# Fitting a helical minibinder to a RelE/StbE family toxin

A surface that mixes hydrocarbon with charge poses a chemical problem: a binder must cover the nonpolar patches while leaving nearby charges and backbone groups with either water or a new partner. The target here, a bacterial type II toxin-antitoxin system mRNA interferase toxin of the RelE/StbE family, presented such a surface, with aliphatic side chains set among lysines and arginines on both helices and strands.

Target sequence: MVNYKVLIKNSAEKELRFLPGMDLKRVVKRLARLSINPRPVGSEKLSGQNHYRIRQGNWRIIYSVNEQRKEVAIFRIGHRREVYRND

Starting sequence of the 89-residue minibinder: SPLEALAALVKRAGPVLEGADPSSEDAERLMERLLGDFRRGVVSMFENSDKYSPGELFEALRLLRKFERVYFRFRRKREEAKRRARAAQ

Here is the predicted structure of the unmutated complex.
């Protein structure tokens, strides 16, 4: 059963458009799995808020979890180097 | 096809937003059913992403955003209708 609504923010959708086709397929599969388990093995909670980061290859997915509304909001899909640096 | 099924669900959600009384329990049940069917379709496509072209996956994402806009507007109309009903009491 799917437990969480996955909301893809406009910023994340735009970033998905620039992924190479193979990376796109792997990333969206990872996003689908967040709807079932929003805190999978390897997820990392950021700065004490309900924001999280997970990896898919060289890509980082930044998202938040709202347990009351059962929502996972995807904010960023970024290359490993860019996520560590302010652009 | 899965994309045609998703597009049909978006198409069905529009009349629920525009034509039905947003405070109606029938309208809410229908909108929630459409959302559930939509979510299952998207999850299935994304879980099986290797079966689709990047273009097909982008179209699924576009349809997802479009459905979210319709659903969000429906929820706002429904909350406003409830607020007016309480104020009239």
């Amino acid at each position: 059963m799917v437990n969480y609504k996955v909301l893809i923010k406009n910023s994340a959708e735009k970033e998905l458009r620039f992924l190479p086709g193979m990376d796109l397929k792997r990333v969206v599969k990872r996003l689908a799995r967040l709807s079932i388990n929003p805190r999978p093995v390897g997820s990392e909670k950021l700065s004490g808020q309900n924001h999280y980061r997970i990896r898919q290859g060289n890509w980082r997915i930044i998202y938040s979890v709202n347990e009351q509304r059962k929502e996972v909001a995807i904010f960023r899909i970024g290359h490993r180097r860019e996520v560590y640096r302010n652009d | 096809s899965p994309l045609e099924a998703l597009a049909a669900l978006v198409k069905r959600a529009g009349p629920v937003l525009e034509g039905a009384d947003p405070s109606s329990e029938d309208a809410e049940r229908l909108m929630e059913r459409l959302l559930g069917d939509f979510r299952r379709g998207v999850v299935s496509m994304f879980e099986n992403s290797d079966k689709y072209s990047p273009g097909e996956l982008f179209e699924a994402l576009r349809l997802l955003r479009k459905f979210e806009r319709v659903y969000f507007r429906f929820r706002r109309k429904r909350e406003e209708a409830k607020r007016r009903a309480r104020a009239a009491q």

All structures and binding effects described here were computed, and none was measured. Each design was compared with the parent sequence, meaning the best design up to that point, and every mutation was made in the binder.

## Phe46Leu

With Phe46Leu installed, the design was predicted to be a far inferior binder. Phe46, on the binder's second helix, had rested against Val28 in a target helix. Leucine still reached that valine, but binder Leu57 lost contact with it and binder Leu61 parted from target Leu16. New contacts elsewhere, including a salt bridge from binder Glu47 to target Arg33, did not compensate. The smaller, branched side chain probably filled this space less well than a broad aromatic ring.

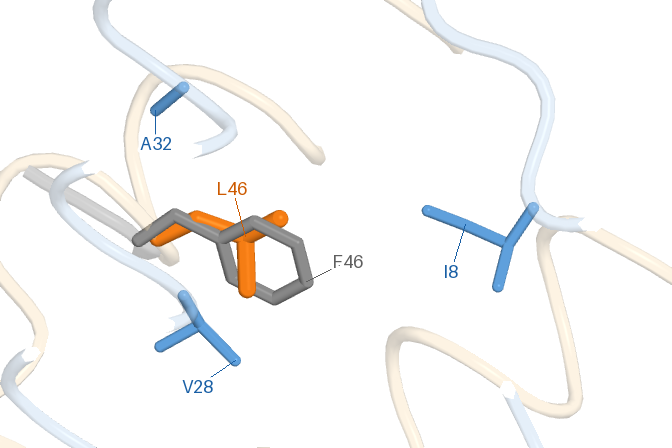
Phe46Leu is shown with the old side chain in gray, the new one in orange, and target Ile8, Val28 and Ala32 in blue. Dashes in these pictures mark polar contacts in a single prediction; only those that persist from model to model count as bonds in the text.

## Tyr52Glu

Once Tyr52Glu was made, the binder was expected to grip the target far more loosely than the parent sequence did. Tyr52, in the loop between the binder's second and third helices, had hydrogen-bonded through its backbone to target Lys25. The variant could not be placed reliably on the target. Since glutamate offers the same backbone groups, that contact does not explain the loss, although tyrosine may have helped to shape the loop.

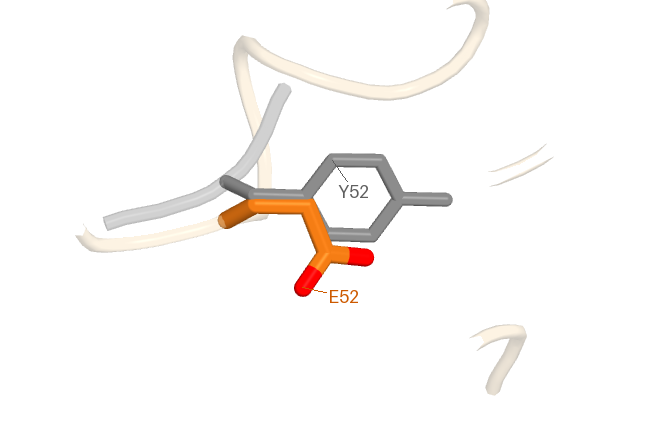
Tyr52Glu is shown in an overlay, with no target residue near enough to be drawn.

## Arg65Trp

Arg65Trp, compared with the parent sequence, was predicted to reduce affinity sharply. From the binder's third helix, Arg65 had lain against target Asn10 and formed a salt bridge with target Glu13. With tryptophan, no dependable bound arrangement emerged. A rigid, neutral indole cannot supply that charge pairing, and its bulk may also have been hard to accommodate.

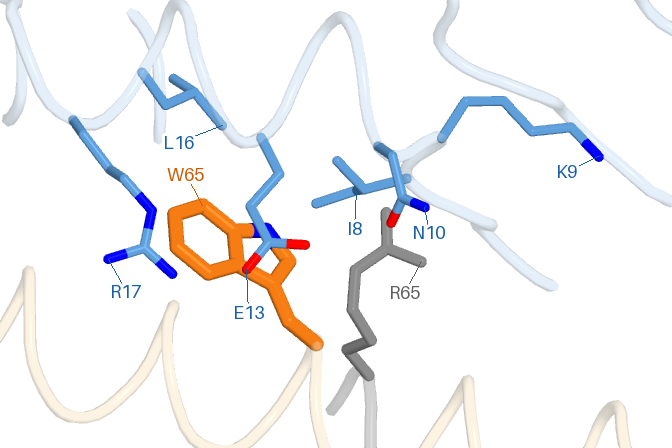
Arg65Trp is shown near target Ile8, Asn10, Glu13 and Arg17.

## Phe46Asp

In the calculations, the Phe46Asp change seemed to hurt badly. The ring that had covered target Val28 gave way to a short carboxylate, and the binder's position became uncertain. Stripping water from a charge is costly, and a valine offers nothing in return, which probably compounded the loss of packing.

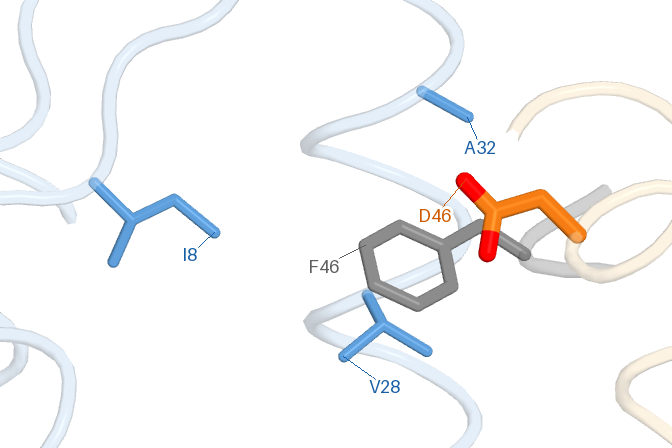
Phe46Asp is overlaid beside target Ile8, Val28 and Ala32.

## Ser49Arg

Predicted binding with Ser49Arg worsened greatly. Ser49, on the binder's second helix, had sat against target Lys25 and hydrogen-bonded to its backbone. The arginine variant gave no trustworthy complex. A small hydroxyl probably suited this close approach, whereas arginine brought bulk and positive charge to an already basic target helix.

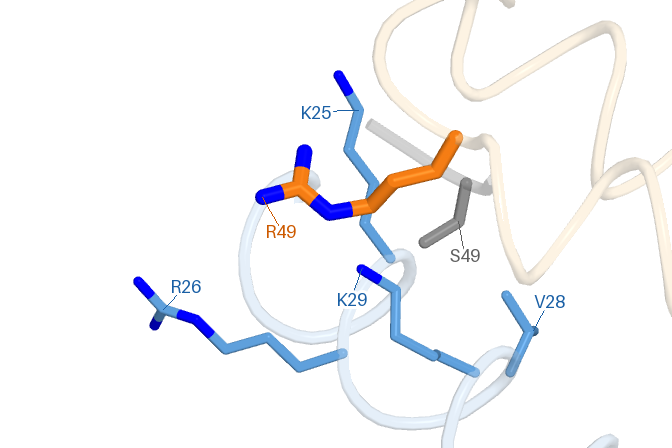
Ser49Arg is overlaid beside target Lys25, Arg26, Val28 and Lys29.

## Leu35Arg

Computed binding to the target, given Leu35Arg, rose. Neither leucine nor arginine at this second-helix position touched the target consistently. Elsewhere, binder Val43, Phe46 and Pro54 gained contacts with target Ala32, Ile8 and Lys25, respectively, while binder Leu57, Phe58 and Arg65 lost packing against target Val28, Leu16 and Asn10. These scattered shifts give no clear explanation for the gain. Leu35Arg was carried into the parent sequence.

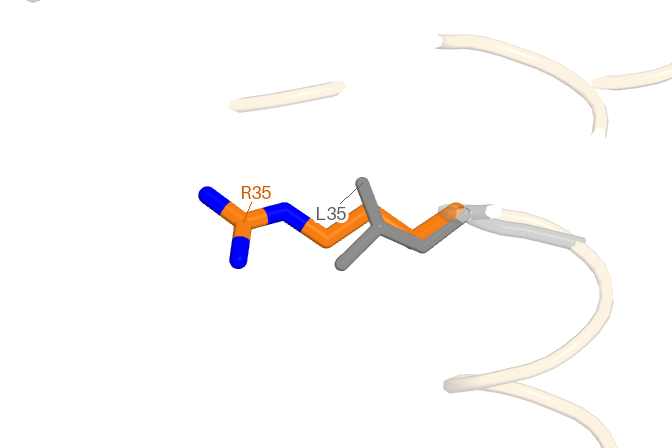
Leu35Arg appears in an overlay, with no target residue close enough to be included.

## Glu68Gln

With Glu68Gln installed, the design was predicted to be a superior binder. In the parent sequence, Glu68 on the third helix had no steady partner. Glutamine lay against target Leu7 and hydrogen-bonded to the backbone of target Ile8, both in a strand. Its neutral amide can donate as well as accept hydrogen bonds and is easier to bury than a carboxylate, which plausibly explains the advantage. Binder Arg35 also settled against target Lys5 and near target Arg69, despite their like charges. Glu68Gln was retained.

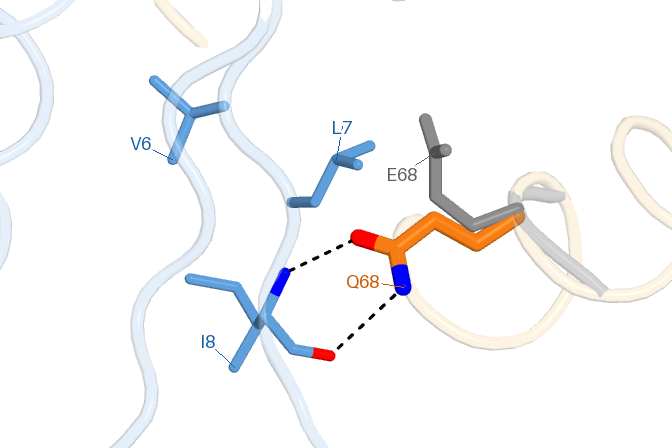
Glu68Gln is overlaid beside target Val6, Leu7 and Ile8.

## Leu61Lys + Gln68Phe

Once Leu61Lys + Gln68Phe was introduced, the modelled grip was much looser than that of the parent sequence. On the binder's third helix, Leu61 had touched target Leu16, while Gln68 had engaged target Leu7 and the Ile8 backbone. No reliable complex was obtained for the variant. Lysine put a charge at a nonpolar contact and phenylalanine removed a hydrogen-bonding group, so either or both could have been responsible.

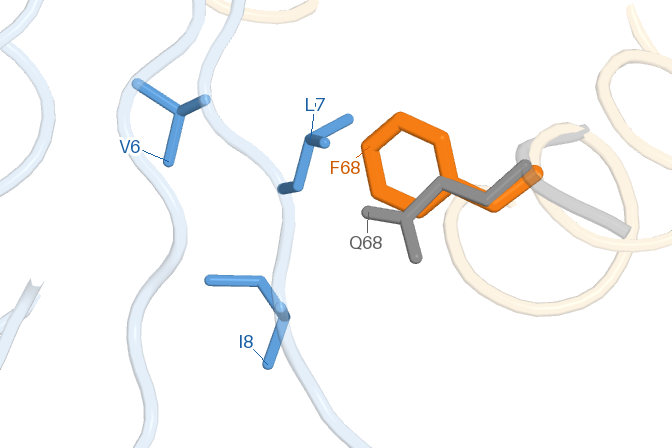
Gln68Phe is overlaid beside target Val6, Leu7 and Ile8.

## Arg39Asn + Phe58Tyr

Arg39Asn + Phe58Tyr, compared with the parent sequence, was predicted to enhance affinity. Arg39, on the binder's second helix, had leaned against target Asn3 and Lys5. Asparagine kept the lysine contact and added hydrogen bonds to the backbone of target Tyr4 and Val6. On the third helix, Tyr58 preserved phenylalanine's contacts with target Arg17 and Leu24 and added a hydrogen bond to the Arg17 backbone. Binder Tyr71 also gained a hydrogen bond to target Arg69.

Both mutations thus supplied partners for the target's main chain, but their contributions could not be separated. Both entered the parent sequence.

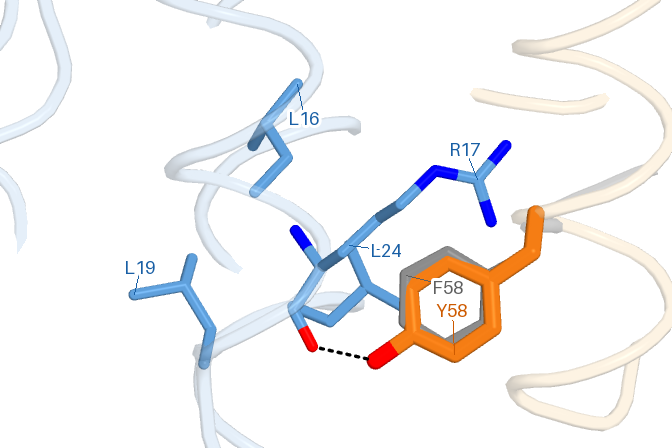
Phe58Tyr is shown with target Leu16, Arg17, Leu19 and Leu24.

## Leu64Ile

The Leu64Ile change seemed to make little difference to predicted binding. Both isomers reached target Ile8 from the binder's third helix, suggesting that this nonpolar contact tolerated either branching pattern. The hydrogen bond from binder Tyr71 to target Arg69 disappeared, as did the close approach of binder Arg35 to that same positive residue. The parent sequence kept leucine.

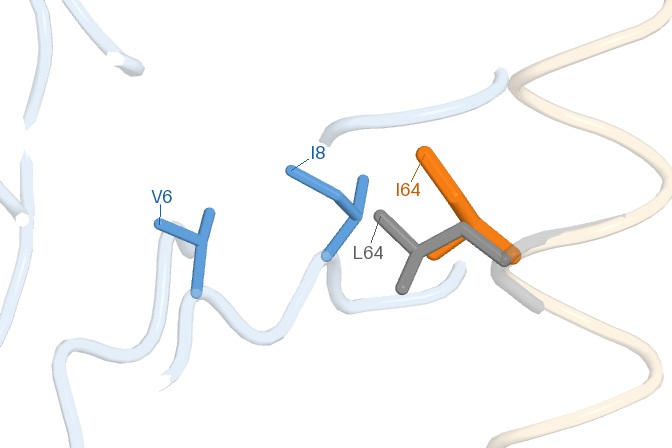
Leu64Ile is shown with target Val6 and Ile8.

## Phe46Tyr + Phe72Met

Modelled binding with Phe46Tyr + Phe72Met held. Tyrosine covered target Val28 as phenylalanine had, and methionine, on the binder's third helix, took over the contact of Phe72 with target Leu7. Set beside the leucine and aspartate results, this suggested that position 46 needed a large aromatic face, whereas position 72 could accept a flexible nonpolar chain. Neither mutation was kept.

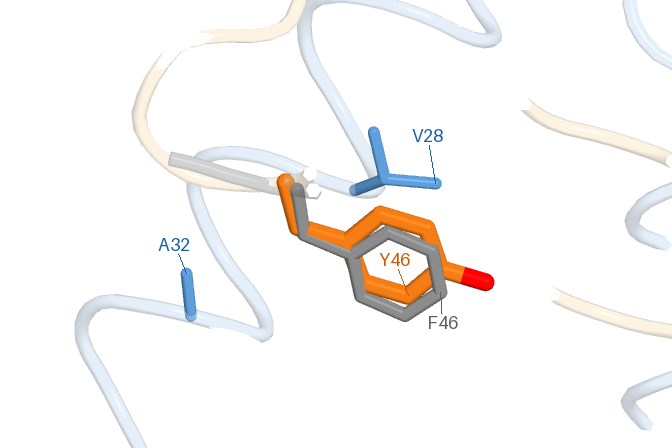
Phe46Tyr is shown with target Val28 and Ala32.

## Tyr58Arg

Predicted binding to the target, given Tyr58Arg, stayed level. Arginine gave up tyrosine's packing against target Arg17 but kept the hydrogen bond to its backbone and the contact with target Leu24. It also bonded to the backbone of target Leu19. A long side chain ending in hydrogen-bond donors could apparently stand in for the phenol. Tyrosine remained in the parent sequence.

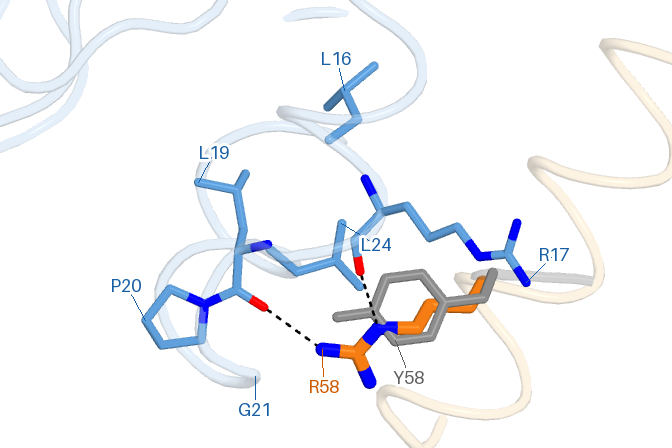
Tyr58Arg is shown near target Arg17, Leu19, Gly21 and Leu24.

## Asp50Glu

With Asp50Glu installed, the design was predicted to be an equivalent binder. Either acid formed a salt bridge from the binder's second helix to target Lys29, whose flexible side chain probably absorbed the difference in length. The mutation was not adopted.

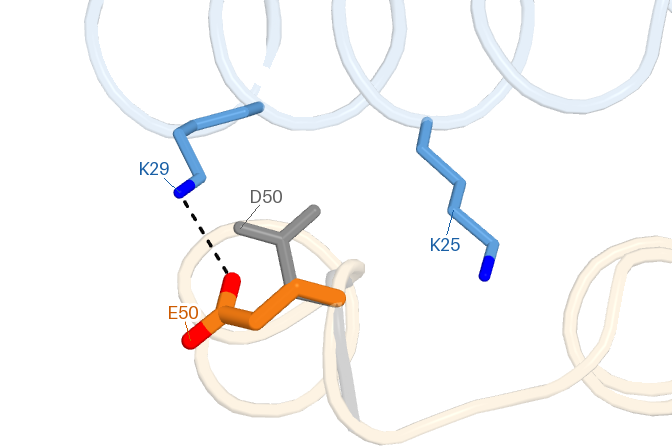
Asp50Glu is shown with target Lys25 and Lys29.

## Arg35Tyr + Gln68Arg

Once Arg35Tyr + Gln68Arg was introduced, the binder was expected to hold the target more loosely than the parent sequence did. Binder Arg35 had by now acquired a salt bridge with target Glu71, which tyrosine lost while still touching target Lys5. Arg68 only grazed target Ile8, Lys9 and Asn10, without glutamine's packing or backbone hydrogen bond. Binder Asn39 and Tyr58 also lost their bonds to the backbone of target Tyr4 and Arg17. The loss of polar contacts probably mattered, though neither mutation could be blamed alone.

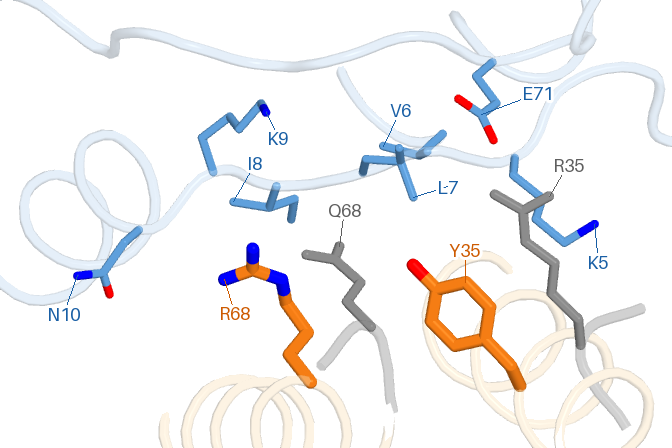
Arg35Tyr + Gln68Arg is shown with target Lys5 through Asn10 and Glu71.

## Phe46Glu

Phe46Glu, compared with the parent sequence, was predicted to reduce affinity severely. Without the ring against target Val28, the binder again had no well-defined placement. Glutamate's extra reach did not avert the failure seen with aspartate, consistent with a patch that favored a broad nonpolar surface.

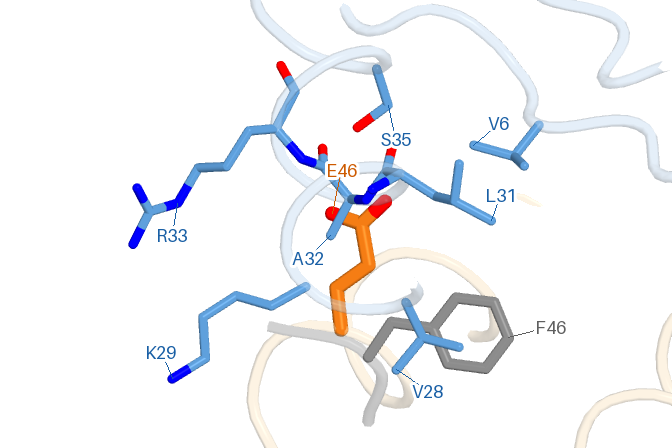
Phe46Glu is overlaid near target Val6, Val28, Leu31 and Ala32.

## Asn39Lys + Glu47Arg

The Asn39Lys + Glu47Arg change seemed to hurt computed binding. Binder Lys39 still touched target Lys5 but lacked asparagine's bonds to the backbone of target Tyr4 and Val6. Further along the second helix, Glu47 had formed a salt bridge with target Arg33, whereas arginine merely rested on target Ala32. Each mutation removed a polar pairing and added positive charge near basic target residues, so both may have contributed. Neither was retained.

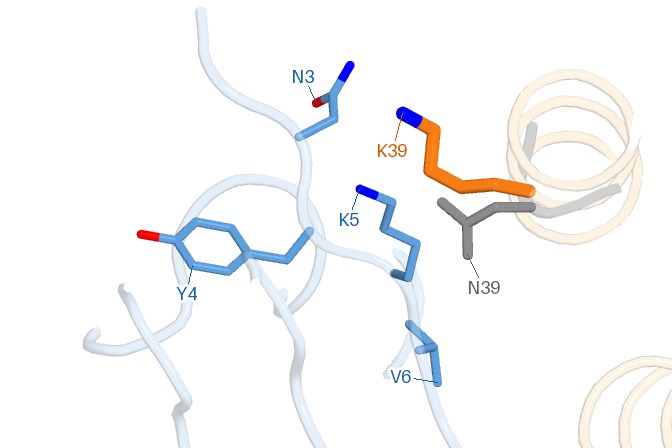
Asn39Lys is shown with target Asn3, Tyr4, Lys5 and Val6.

## Phe46Lys + Arg65His

Predicted binding with Phe46Lys + Arg65His worsened drastically. Binder Phe46 had covered target Val28, while Arg65 in this parent sequence had paired with target Glu13 and hydrogen-bonded to target Asn10 and the Ile8 backbone. The variant's placement was too uncertain to assign contacts. Lysine probably suited the nonpolar patch poorly, and histidine, shorter and mostly neutral, was unlikely to reproduce arginine's network, but the effects were not separated.

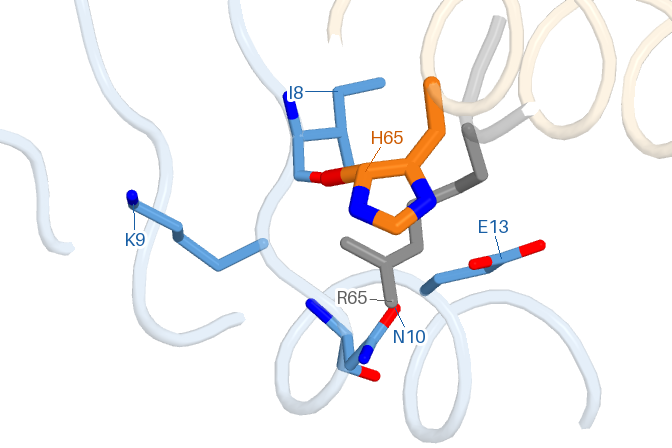
Arg65His is shown with target Ile8, Lys9, Asn10 and Glu13.

## Leu35Arg + Arg39Asn + Phe58Tyr + Glu68Gln

The best design overall carried these four mutations. It was predicted to bind far better than the starting sequence, and its interface was modelled with confidence.

Final sequence: SPLEALAALVKRAGPVLEGADPSSEDAERLMERLRGDFNRGVVSMFENSDKYSPGELYEALRLLRKFQRVYFRFRRKREEAKRRARAAQ

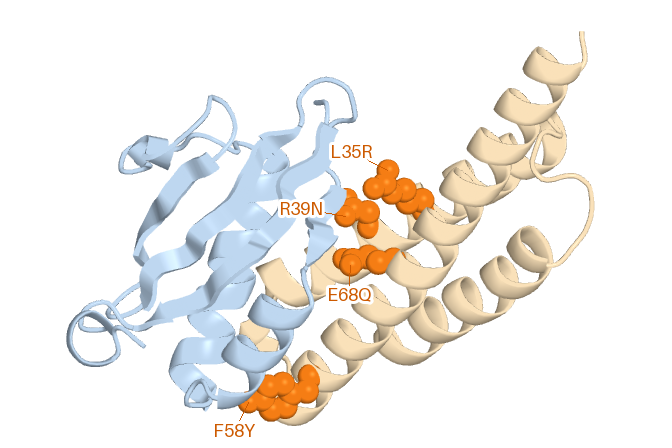
The whole complex is shown with the target in pale blue, the binder in pale orange, and the side chains from Leu35Arg, Arg39Asn, Phe58Tyr and Glu68Gln as orange spheres.

The predictions favored a nonpolar center, with an aromatic ring at binder position 46 over target Val28. Hydrophobic side chains at binder positions 57, 61, 64 and 72 met target Leu24, Leu16, Ile8 and Leu7, respectively, with some freedom of shape at 64 and 72.

Around that center, they favored partners for the target's backbone: neutral amides at binder positions 39 and 68, a small serine at 49, and tyrosine or arginine at 58. Favored charges had opposite charges to meet, with binder Arg65 facing target Glu13, binder Glu47 facing target Arg33, and either acid at position 50 facing target Lys29. Binder Arg35 and Tyr52 were also preferred, for reasons their contacts did not fully explain.

The changes to avoid, by these predictions, were leucine or a charged residue at binder position 46, arginine at 49, glutamate at 52 and tryptophan at 65. Paired mutations also argued, less directly, against positive charge at 47 or 61 and against giving up the amides at 39 and 68.